Researcher: The target is bacterial 6-carboxy-5,6,7,8-tetrahydropterin synthase: MIIYKSFTFDSAHYLPEVQKGHKCGNMHGHTYSLKVFVSGEIDPVTCWFMDFEDLKNTINPVIARLDHQVLNEIEGLENPTTENVVIWIWNQIYSRLPELVKLELSETPGSGVIYEGR

The starting binder is a nanobody: ELQLVESGGGLVQAGGSLTVSCAASGFDITLAYMGWSRQAPGKERELVAAINGFGVTKYADTVKGRFTISRDNAKNTLYLQMNSLKPEDTAMYYCAAKYRDVDSRDPEPKDYWGQGTQVTVSG

Structure prediction before any mutation:
């Protein structure tokens, strides 16, 4: 069984066009929607399981590093495409969350990126 | 080689306290879902307490408020502080880890167990 929880964060990024003396109108803000998918089964050997509250408490600190931030200013997100953002999020959690199955990140409704690791 | 070695079990009177330890080698415990399970004779193994790589803890309802899971990252050691012990807490206590080696060609997480340490509570 796979469980998931949805998270949102509001972040901005600069447009790729830069000229000396350019107007300050290149900032774009988005409400991102992230779904984090983990194994939610009771492991028959270890007797462990992850529930929705555990998942929320695990992921919220990662969300806090993105929320209300300019993504271009975060180390590793200097080019904050949706693909690069989802990979960055994966890299923050993959080594410490063995239950992680996949991420889905949407920058605008109707489209998004699915990332399952390489 | 990954190993988990429990210690600190023993005989204790009801109402007493005991700390069990799990020394880990071959991996960094902050990169794993670590925990304690227990098995009494004739019973199925049950989760007692767990801590994930981000420090989020989980406790069985039967031990909440009495037991505390913790880790010393410098010693790569997991602890279970058991207070207000009851005869019903008598069991073999096992340290366990679910660990994914991100440097391995096989990225599937694997489960690891210690041999257990006996806790006996006389009442």
């Amino acid at each position: 069984m796979i469980i998931y929880k949805s998270f949102t964060f509001d972040s901005a990024h600069y447009l790729p066009e830069v000229q000396k003396g350019h107007k300050c109108g290149n900032m774009h803000g988005h409400t991102y929607s992230l779904k984090v998918f983990v194994s939610g089964e009771i492991d028959p050997v270890t007797c462990w399981f992850m529930d929705f509250e555990d998942l929320k408490n695990t992921i919220n600190p990662v969300i806090a590093r993105l929320d209300h931030q300019v993504l271009n200013e975060i180390e590793g997100l200097e080019n904050p495409t949706t693909e690069n953002v989802v990979i960055w999020i994966w890299n923050q959690i993959y080594s410490r969350l063995p239950e992680l199955v996949k991420l889905e990140l949407s920058e605008t409704p109707g489209s998004g990126v699915i990332y399952e690791g390489r | 080689e990954l190993q988990l070695v429990e210690s600190g079990g023993g005989l204790v009177q009801a109402g007493g306290s005991l700390t069990v330890s799990c020394a880990a080698s071959g991996f960094d415990i902050t990169l794993a879902y670590m925990g304690w399970s227990r098995q009494a004779p004739g019973k199925e193994r049950e989760l007692v307490a767990a801590i994930n790589g981000f420090g989020v803890t989980k406790y069985a309802d039967t031990v909440k408020g009495r037991f505390t899971i913790s880790r010393d990252n410098a010693k790569n050691t997991l602890y279970l502080q058991m207070n207000s012990l009851k005869p019903e807490d008598t069991a073999m206590y096992y340290c366990a880890a679910k660990y994914r080696d991100v440097d391995s060609r096989d990225p599937e997480p694997k489960d690891y167990w210690g041999q257990g340490t006996q806790v006996t509570v006389s009442g």

How does it sit?

Modeller: All structures and binding effects here come from prediction, not laboratory measurement. Numbering is sequential along each chain, not an antibody scheme. The binder's CDR2 lies against target helices, with Phe54 meeting target Thr58, Ile93 and Arg96. CDR3 covers the stretch around target Pro98, while binder Tyr33, Leu47 and Ala96 gather around Trp48 in another target loop.

Researcher: Should I prioritize p.Lys58Ser when choosing which binders to make?

Modeller: No particular reason; predicted binding is about the same. This CDR2 lysine forms salt bridges with target Asp51 and Asp54, whereas serine only grazes Asp54. New contacts elsewhere, including a hydrogen bond from binder Tyr33 to the target's Phe49 backbone, may compensate. The starting design remains the reference, our best so far.

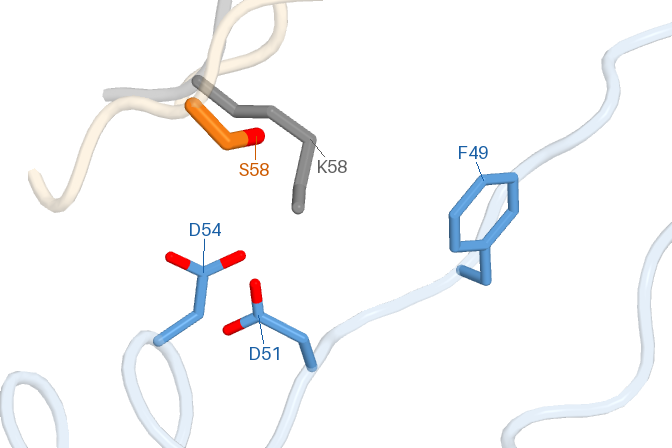
Replacement p.Lys58Ser, with the old side chain gray, the new one orange, and target Phe49, Asp51 and Asp54 blue. Each close-up shows one of several predicted models, with close polar atoms joined by dashes; only those that persist from model to model count as bonds in the text.

Researcher: In what direction, if any, would p.Arg105Asp move binding?

Modeller: It is predicted to stay put. Neither side chain at this CDR3 position keeps steady contact with the target, which probably explains why charge reversal is tolerated. The reference stands.

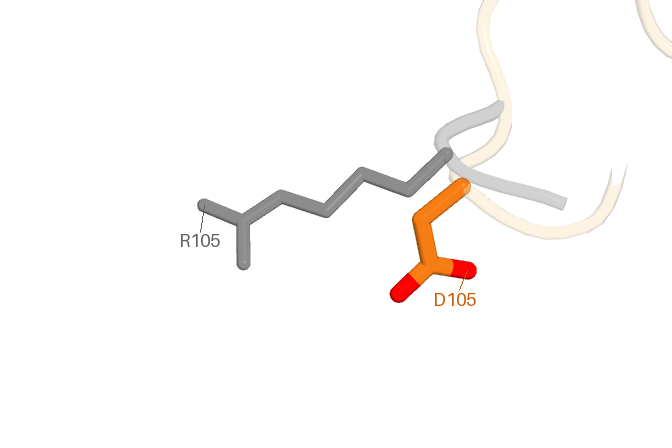
Replacement p.Arg105Asp, with no target residue close enough to draw.

Researcher: Explain what p.Gly53Asn does to binding.

Modeller: It severely impairs predicted binding. This CDR2 glycine brushes target Arg96, and the mutant cannot be placed reliably. The site may lack room for a side chain, or need glycine's backbone flexibility.

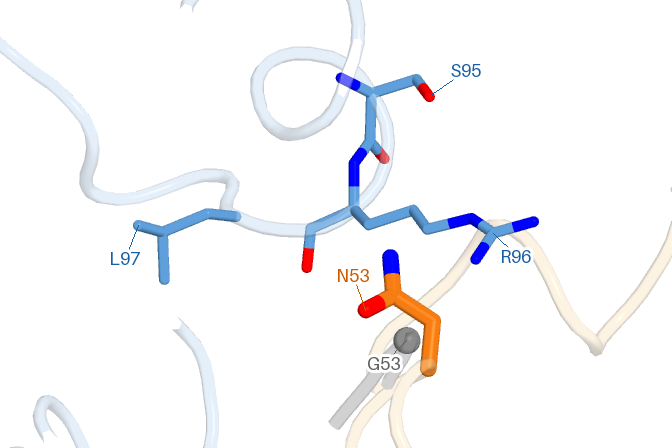
Replacement p.Gly53Asn beside target Ser95, Arg96 and Leu97.

Researcher: Should I prioritize p.Met34Ala with p.Phe54Gln?

Modeller: No; predicted binding falls sharply. Met34 in CDR1 only skims target Trp48, while binder Phe54 rests against target Thr58, Ile93 and Arg96. The mutant has no dependable pose. Losing aromatic packing or disturbing the nanobody's core could matter, but the pair cannot separate these.

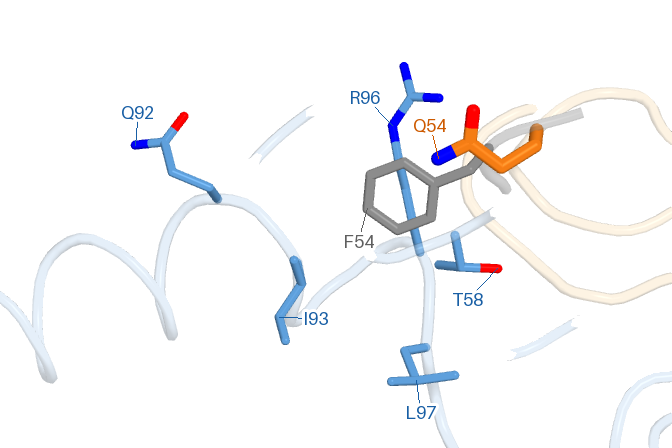
Replacement p.Phe54Gln beside target Thr58, Ile93 and Arg96.

Researcher: Which way, if any, would p.Phe54Ile alone move binding?

Modeller: Far downward, in the prediction. No trustworthy arrangement replaces the ring's contacts with the target helices. Isoleucine is hydrophobic too, so phenylalanine's size and flat shape seem to matter.

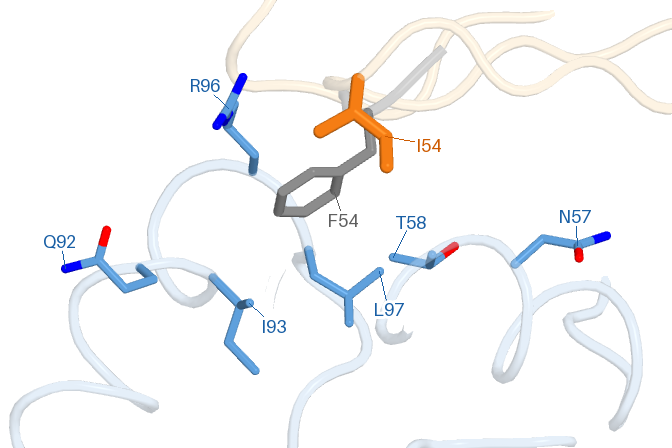
Replacement p.Phe54Ile, laid onto the reference pose, near target Thr58, Ile93 and Arg96.

Researcher: Explain what p.Lys58Ser and p.Lys98Leu do together.

Modeller: They enhance predicted binding, and this mutant becomes the reference. Binder Ser58 again gives up the salt bridges, and Leu98 in CDR3 lies against target Pro98, as lysine did. Binder Tyr33 and Leu47 gain contact with target Phe49, and binder Phe54 with target Leu97. Since p.Lys58Ser alone is neutral, leucine probably supplies the benefit, perhaps because it suits the nonpolar proline ring better than a charged residue does.

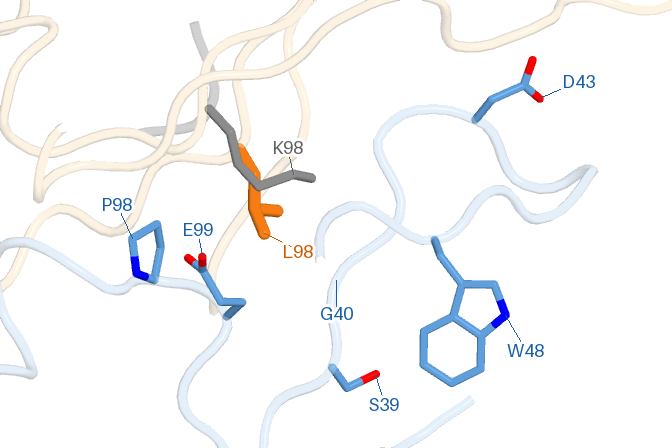
Replacement p.Lys98Leu near target Trp48, Pro98 and Glu99.

Researcher: Should I prioritize adding p.Asp111Asn?

Modeller: Yes; predicted binding rises, and it joins the reference. This CDR3 aspartate only grazes target Glu41 and Ile42, whereas asparagine hydrogen-bonds to the Ile42 backbone and meets target Pro44. Trading a negative charge for a hydrogen-bond donor plausibly suits this acidic loop. Binder Ser37 also bonds to target Asp43, while binder Tyr33 and Leu47 exchange target Phe49 for Ile42.

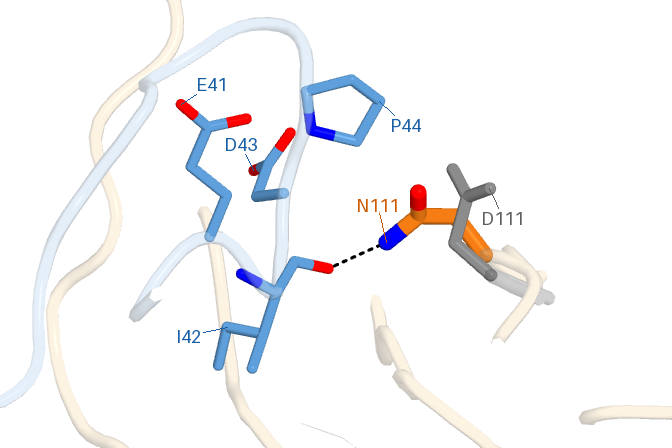
Replacement p.Asp111Asn beside target Glu41, Ile42, Asp43 and Pro44.

Researcher: In what direction, if any, would p.Val56Asp move binding?

Modeller: Steeply downward, as modelled. This CDR2 valine sits against target Asp54, Asn57 and Thr58, and the mutant finds no convincing placement. Lost packing and repulsion from Asp54 are both plausible causes.

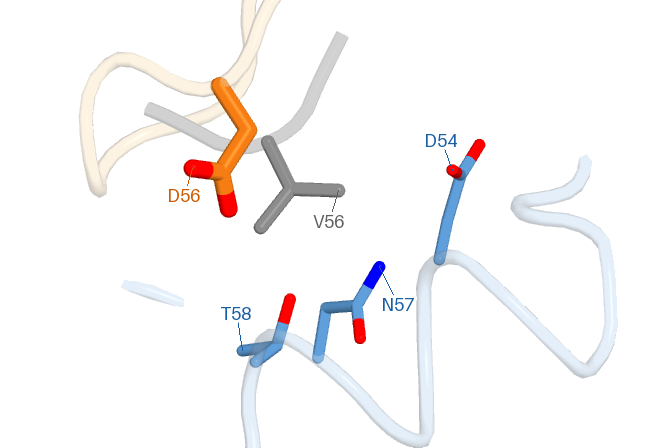
Replacement p.Val56Asp beside target Asp54, Asn57 and Thr58.

Researcher: Explain what p.Gly53Phe does.

Modeller: It greatly impairs predicted binding. In the reference, the glycine's backbone hydrogen-bonds to target Arg96; with phenylalanine, the pose is uncertain. As with asparagine, crowding or a changed loop shape could be responsible.

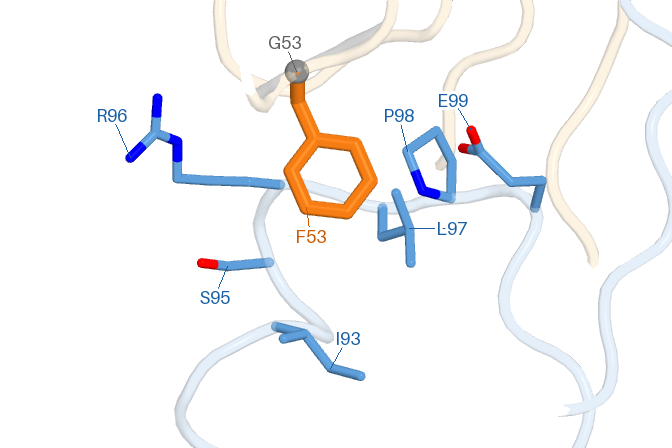
Replacement p.Gly53Phe, laid onto the reference pose, near target Arg96, Leu97 and Pro98.

Researcher: Should I prioritize p.Val56Leu?

Modeller: No; computed binding falls a long way. Leucine keeps contact with target Asp54 but loses Asn57 and Thr58, although binder Tyr33 gains target Trp48. Taken with the aspartate result, this suggests a need for valine's compact, branched shape.

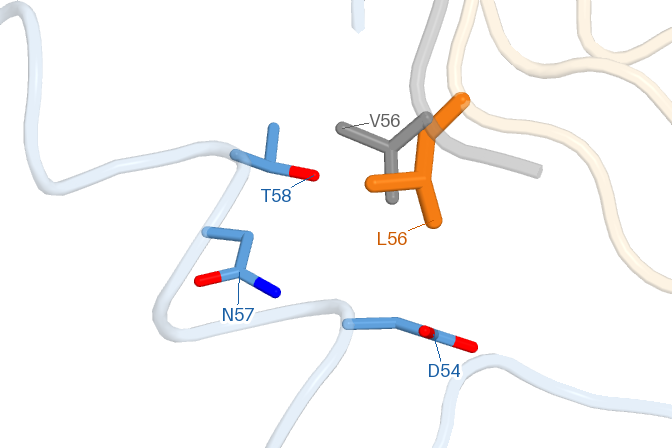
Replacement p.Val56Leu beside target Asp54, Asn57 and Thr58.

Researcher: Which way, if any, would p.Arg100Met move binding?

Modeller: Sharply downward, by prediction. This CDR3 arginine lies along target Tyr94 and Pro98, hydrogen-bonding to Tyr94 and the target backbone at Leu97, Pro98 and Leu100. Methionine is long but cannot donate those bonds, which may be why no reliable pose emerges.

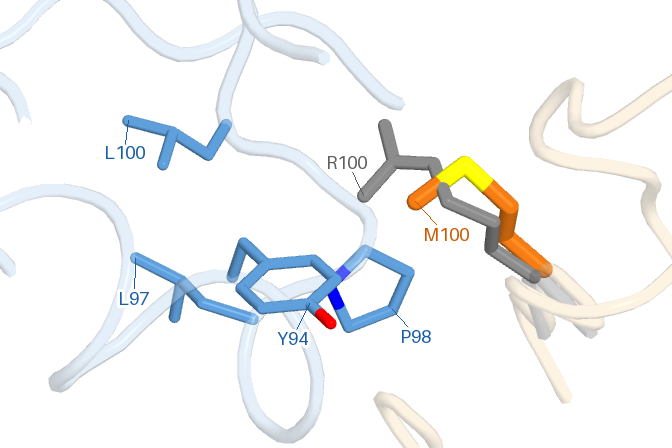
Replacement p.Arg100Met among target Tyr94, Leu97, Pro98 and Leu100.

Researcher: Explain what p.Tyr33Arg does.

Modeller: It enhances predicted binding and is carried into the reference. The CDR1 tyrosine contacts target Gly40, Ile42, Met50 and Glu99, bonding to the Met50 backbone. Arginine lies against target Trp48, Met50 and Glu99, bonds to the Phe49 backbone and forms a salt bridge with Glu99. That charge pairing may outweigh the contacts lost by binder Leu31, Ser37 and Leu47.

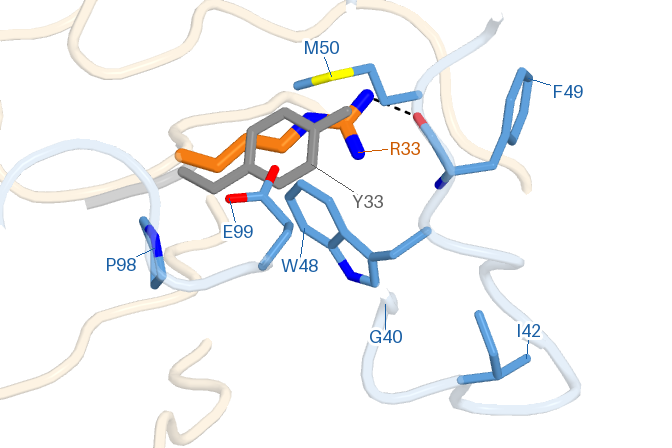
Replacement p.Tyr33Arg among target Trp48, Phe49, Met50 and Glu99.

Researcher: Should I prioritize p.Gly35Val?

Modeller: No particular reason; expected binding is essentially unchanged, so the reference keeps glycine. That CDR1 residue skims target Trp48, while valine rests on target Thr46. Binder Leu47 and Trp113 also gain target Phe49 and Val45, respectively, but the added contacts bring no evident benefit.

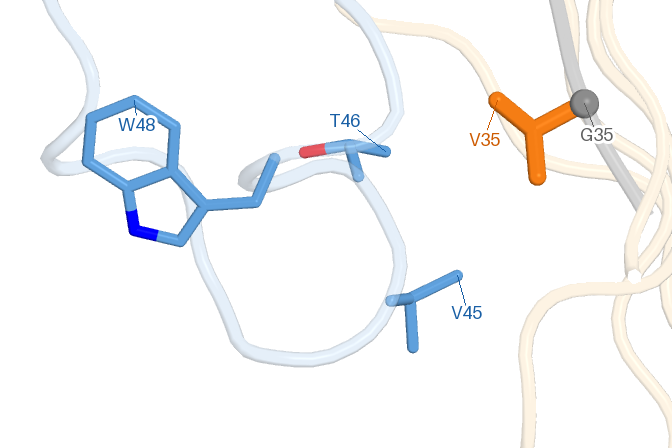
Replacement p.Gly35Val near target Val45, Thr46 and Trp48.

Researcher: In what direction, if any, would p.Asn52Gly with p.Ser58Thr move binding?

Modeller: Downward, in the prediction. In CDR2, glycine loses Asn52's hydrogen bond to target Thr58, and binder Val56 loses that partner too. The binder's new threonine turns a faint contact with target Asp54 into a hydrogen bond. The losses may dominate, but neither replacement is isolated.

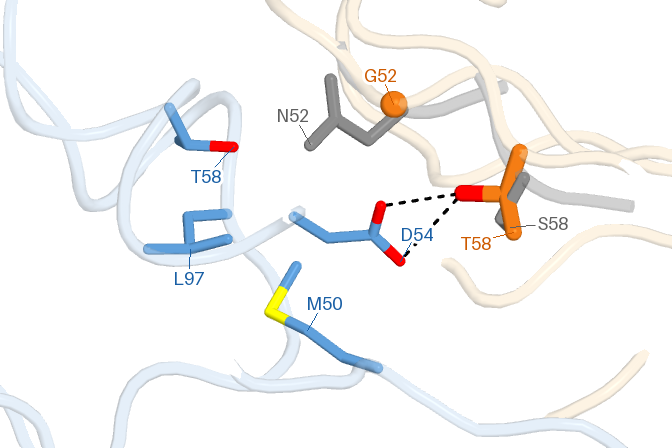
Replacements p.Asn52Gly and p.Ser58Thr near target Asp54 and Thr58.

Researcher: Explain what p.Arg100Asp and p.Val102Ile do together.

Modeller: They severely impair modelled binding. Aspartate loses arginine's hydrogen bonds and merely brushes target Pro98. Nearby in CDR3, isoleucine loses valine's packing against target Tyr94 and Ser95. The methionine mutant makes arginine's loss a likely cause, though isoleucine's share is unknown.

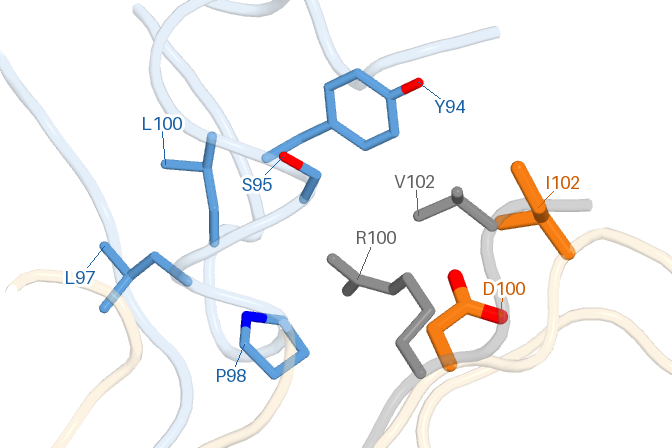
Replacements p.Arg100Asp and p.Val102Ile near target Tyr94, Ser95 and Pro98.

Researcher: Should I prioritize p.Tyr99Asp?

Modeller: No; predicted binding drops steeply. This CDR3 tyrosine hardly reaches target Pro98, and aspartate makes no lasting contact. Yet the pose shifts: binder Leu98 leaves target Pro98, and binder Val102 leaves target Tyr94 and Ser95. The binder's tyrosine may therefore support the loop's shape.

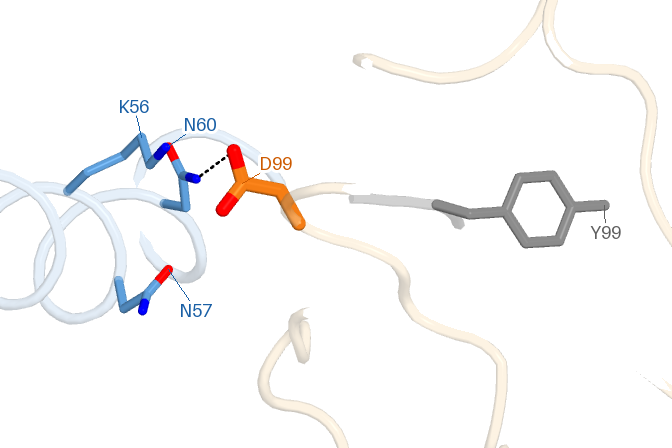
Replacement p.Tyr99Asp, with the old binder laid onto the new pose, near target Lys56, Asn57 and Asn60.

Researcher: Which way, if any, would p.Leu31Glu move binding?

Modeller: Neither; predicted binding stays about level, and the reference stands. This CDR1 leucine lightly touches target Ser95, Arg96 and Pro98, while glutamate settles against Ser95. Binder Gly53 and Trp113 gain contacts too, but the position seems peripheral.

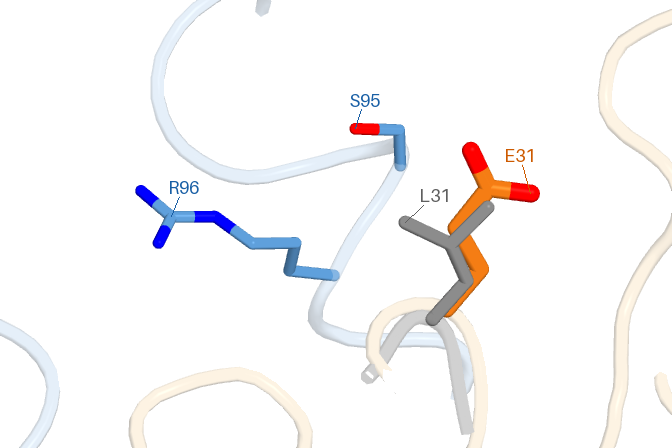
Replacement p.Leu31Glu beside target Ser95 and Arg96.

Researcher: Explain what p.Gly53Glu does.

Modeller: It greatly impairs predicted binding. Glycine grazes target Arg96, and although glutamate offers the opposite charge, the mutant has no credible pose. Polar, aromatic and acidic replacements all fare alike, suggesting a constraint of space or backbone geometry.

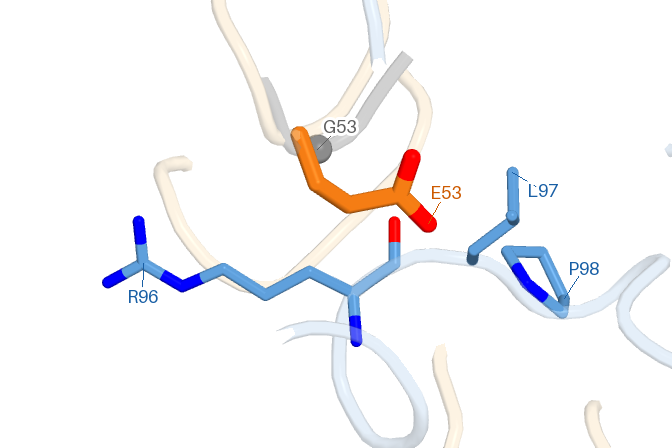
Replacement p.Gly53Glu near target Arg96, Leu97 and Pro98.

Researcher: Which design is best overall?

Modeller: The one carrying p.Tyr33Arg, p.Lys58Ser, p.Lys98Leu and p.Asp111Asn. Its predicted binding is far better than the starting design's, with moderate confidence in the interface.

Its sequence is: ELQLVESGGGLVQAGGSLTVSCAASGFDITLARMGWSRQAPGKERELVAAINGFGVTSYADTVKGRFTISRDNAKNTLYLQMNSLKPEDTAMYYCAALYRDVDSRDPEPKNYWGQGTQVTVSG

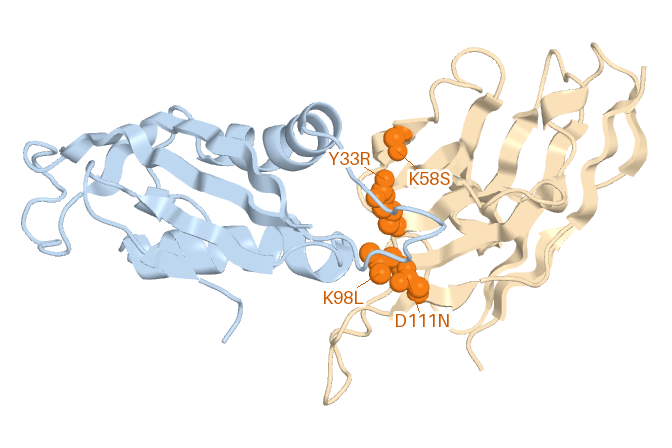
The final complex, with the target pale blue, the binder pale orange and side chains that differ from the start as orange spheres.

Researcher: What does this target want from a binder?

Modeller: The predictions favor two binder arginines: Arg33 pairing with target Glu99 beside Trp48, and Arg100 donating hydrogen bonds to the target backbone around Pro98. They favor nonpolar Leu98 against that proline and neutral Asn111 over aspartate, although the asparagine's contacts do not persist in the final model. Against the target helices, they favor a CDR2 with aromatic Phe54, compact Val56, glycine at 53 and probably hydrogen-bonding Asn52.

Binder positions 31, 35, 58 and 105 tolerate the single replacements considered. The predictions argue against adding a side chain at 53, assuming any hydrophobic residue will serve at 54 or 56, removing Arg100's donors, or putting aspartate at 56 or 99.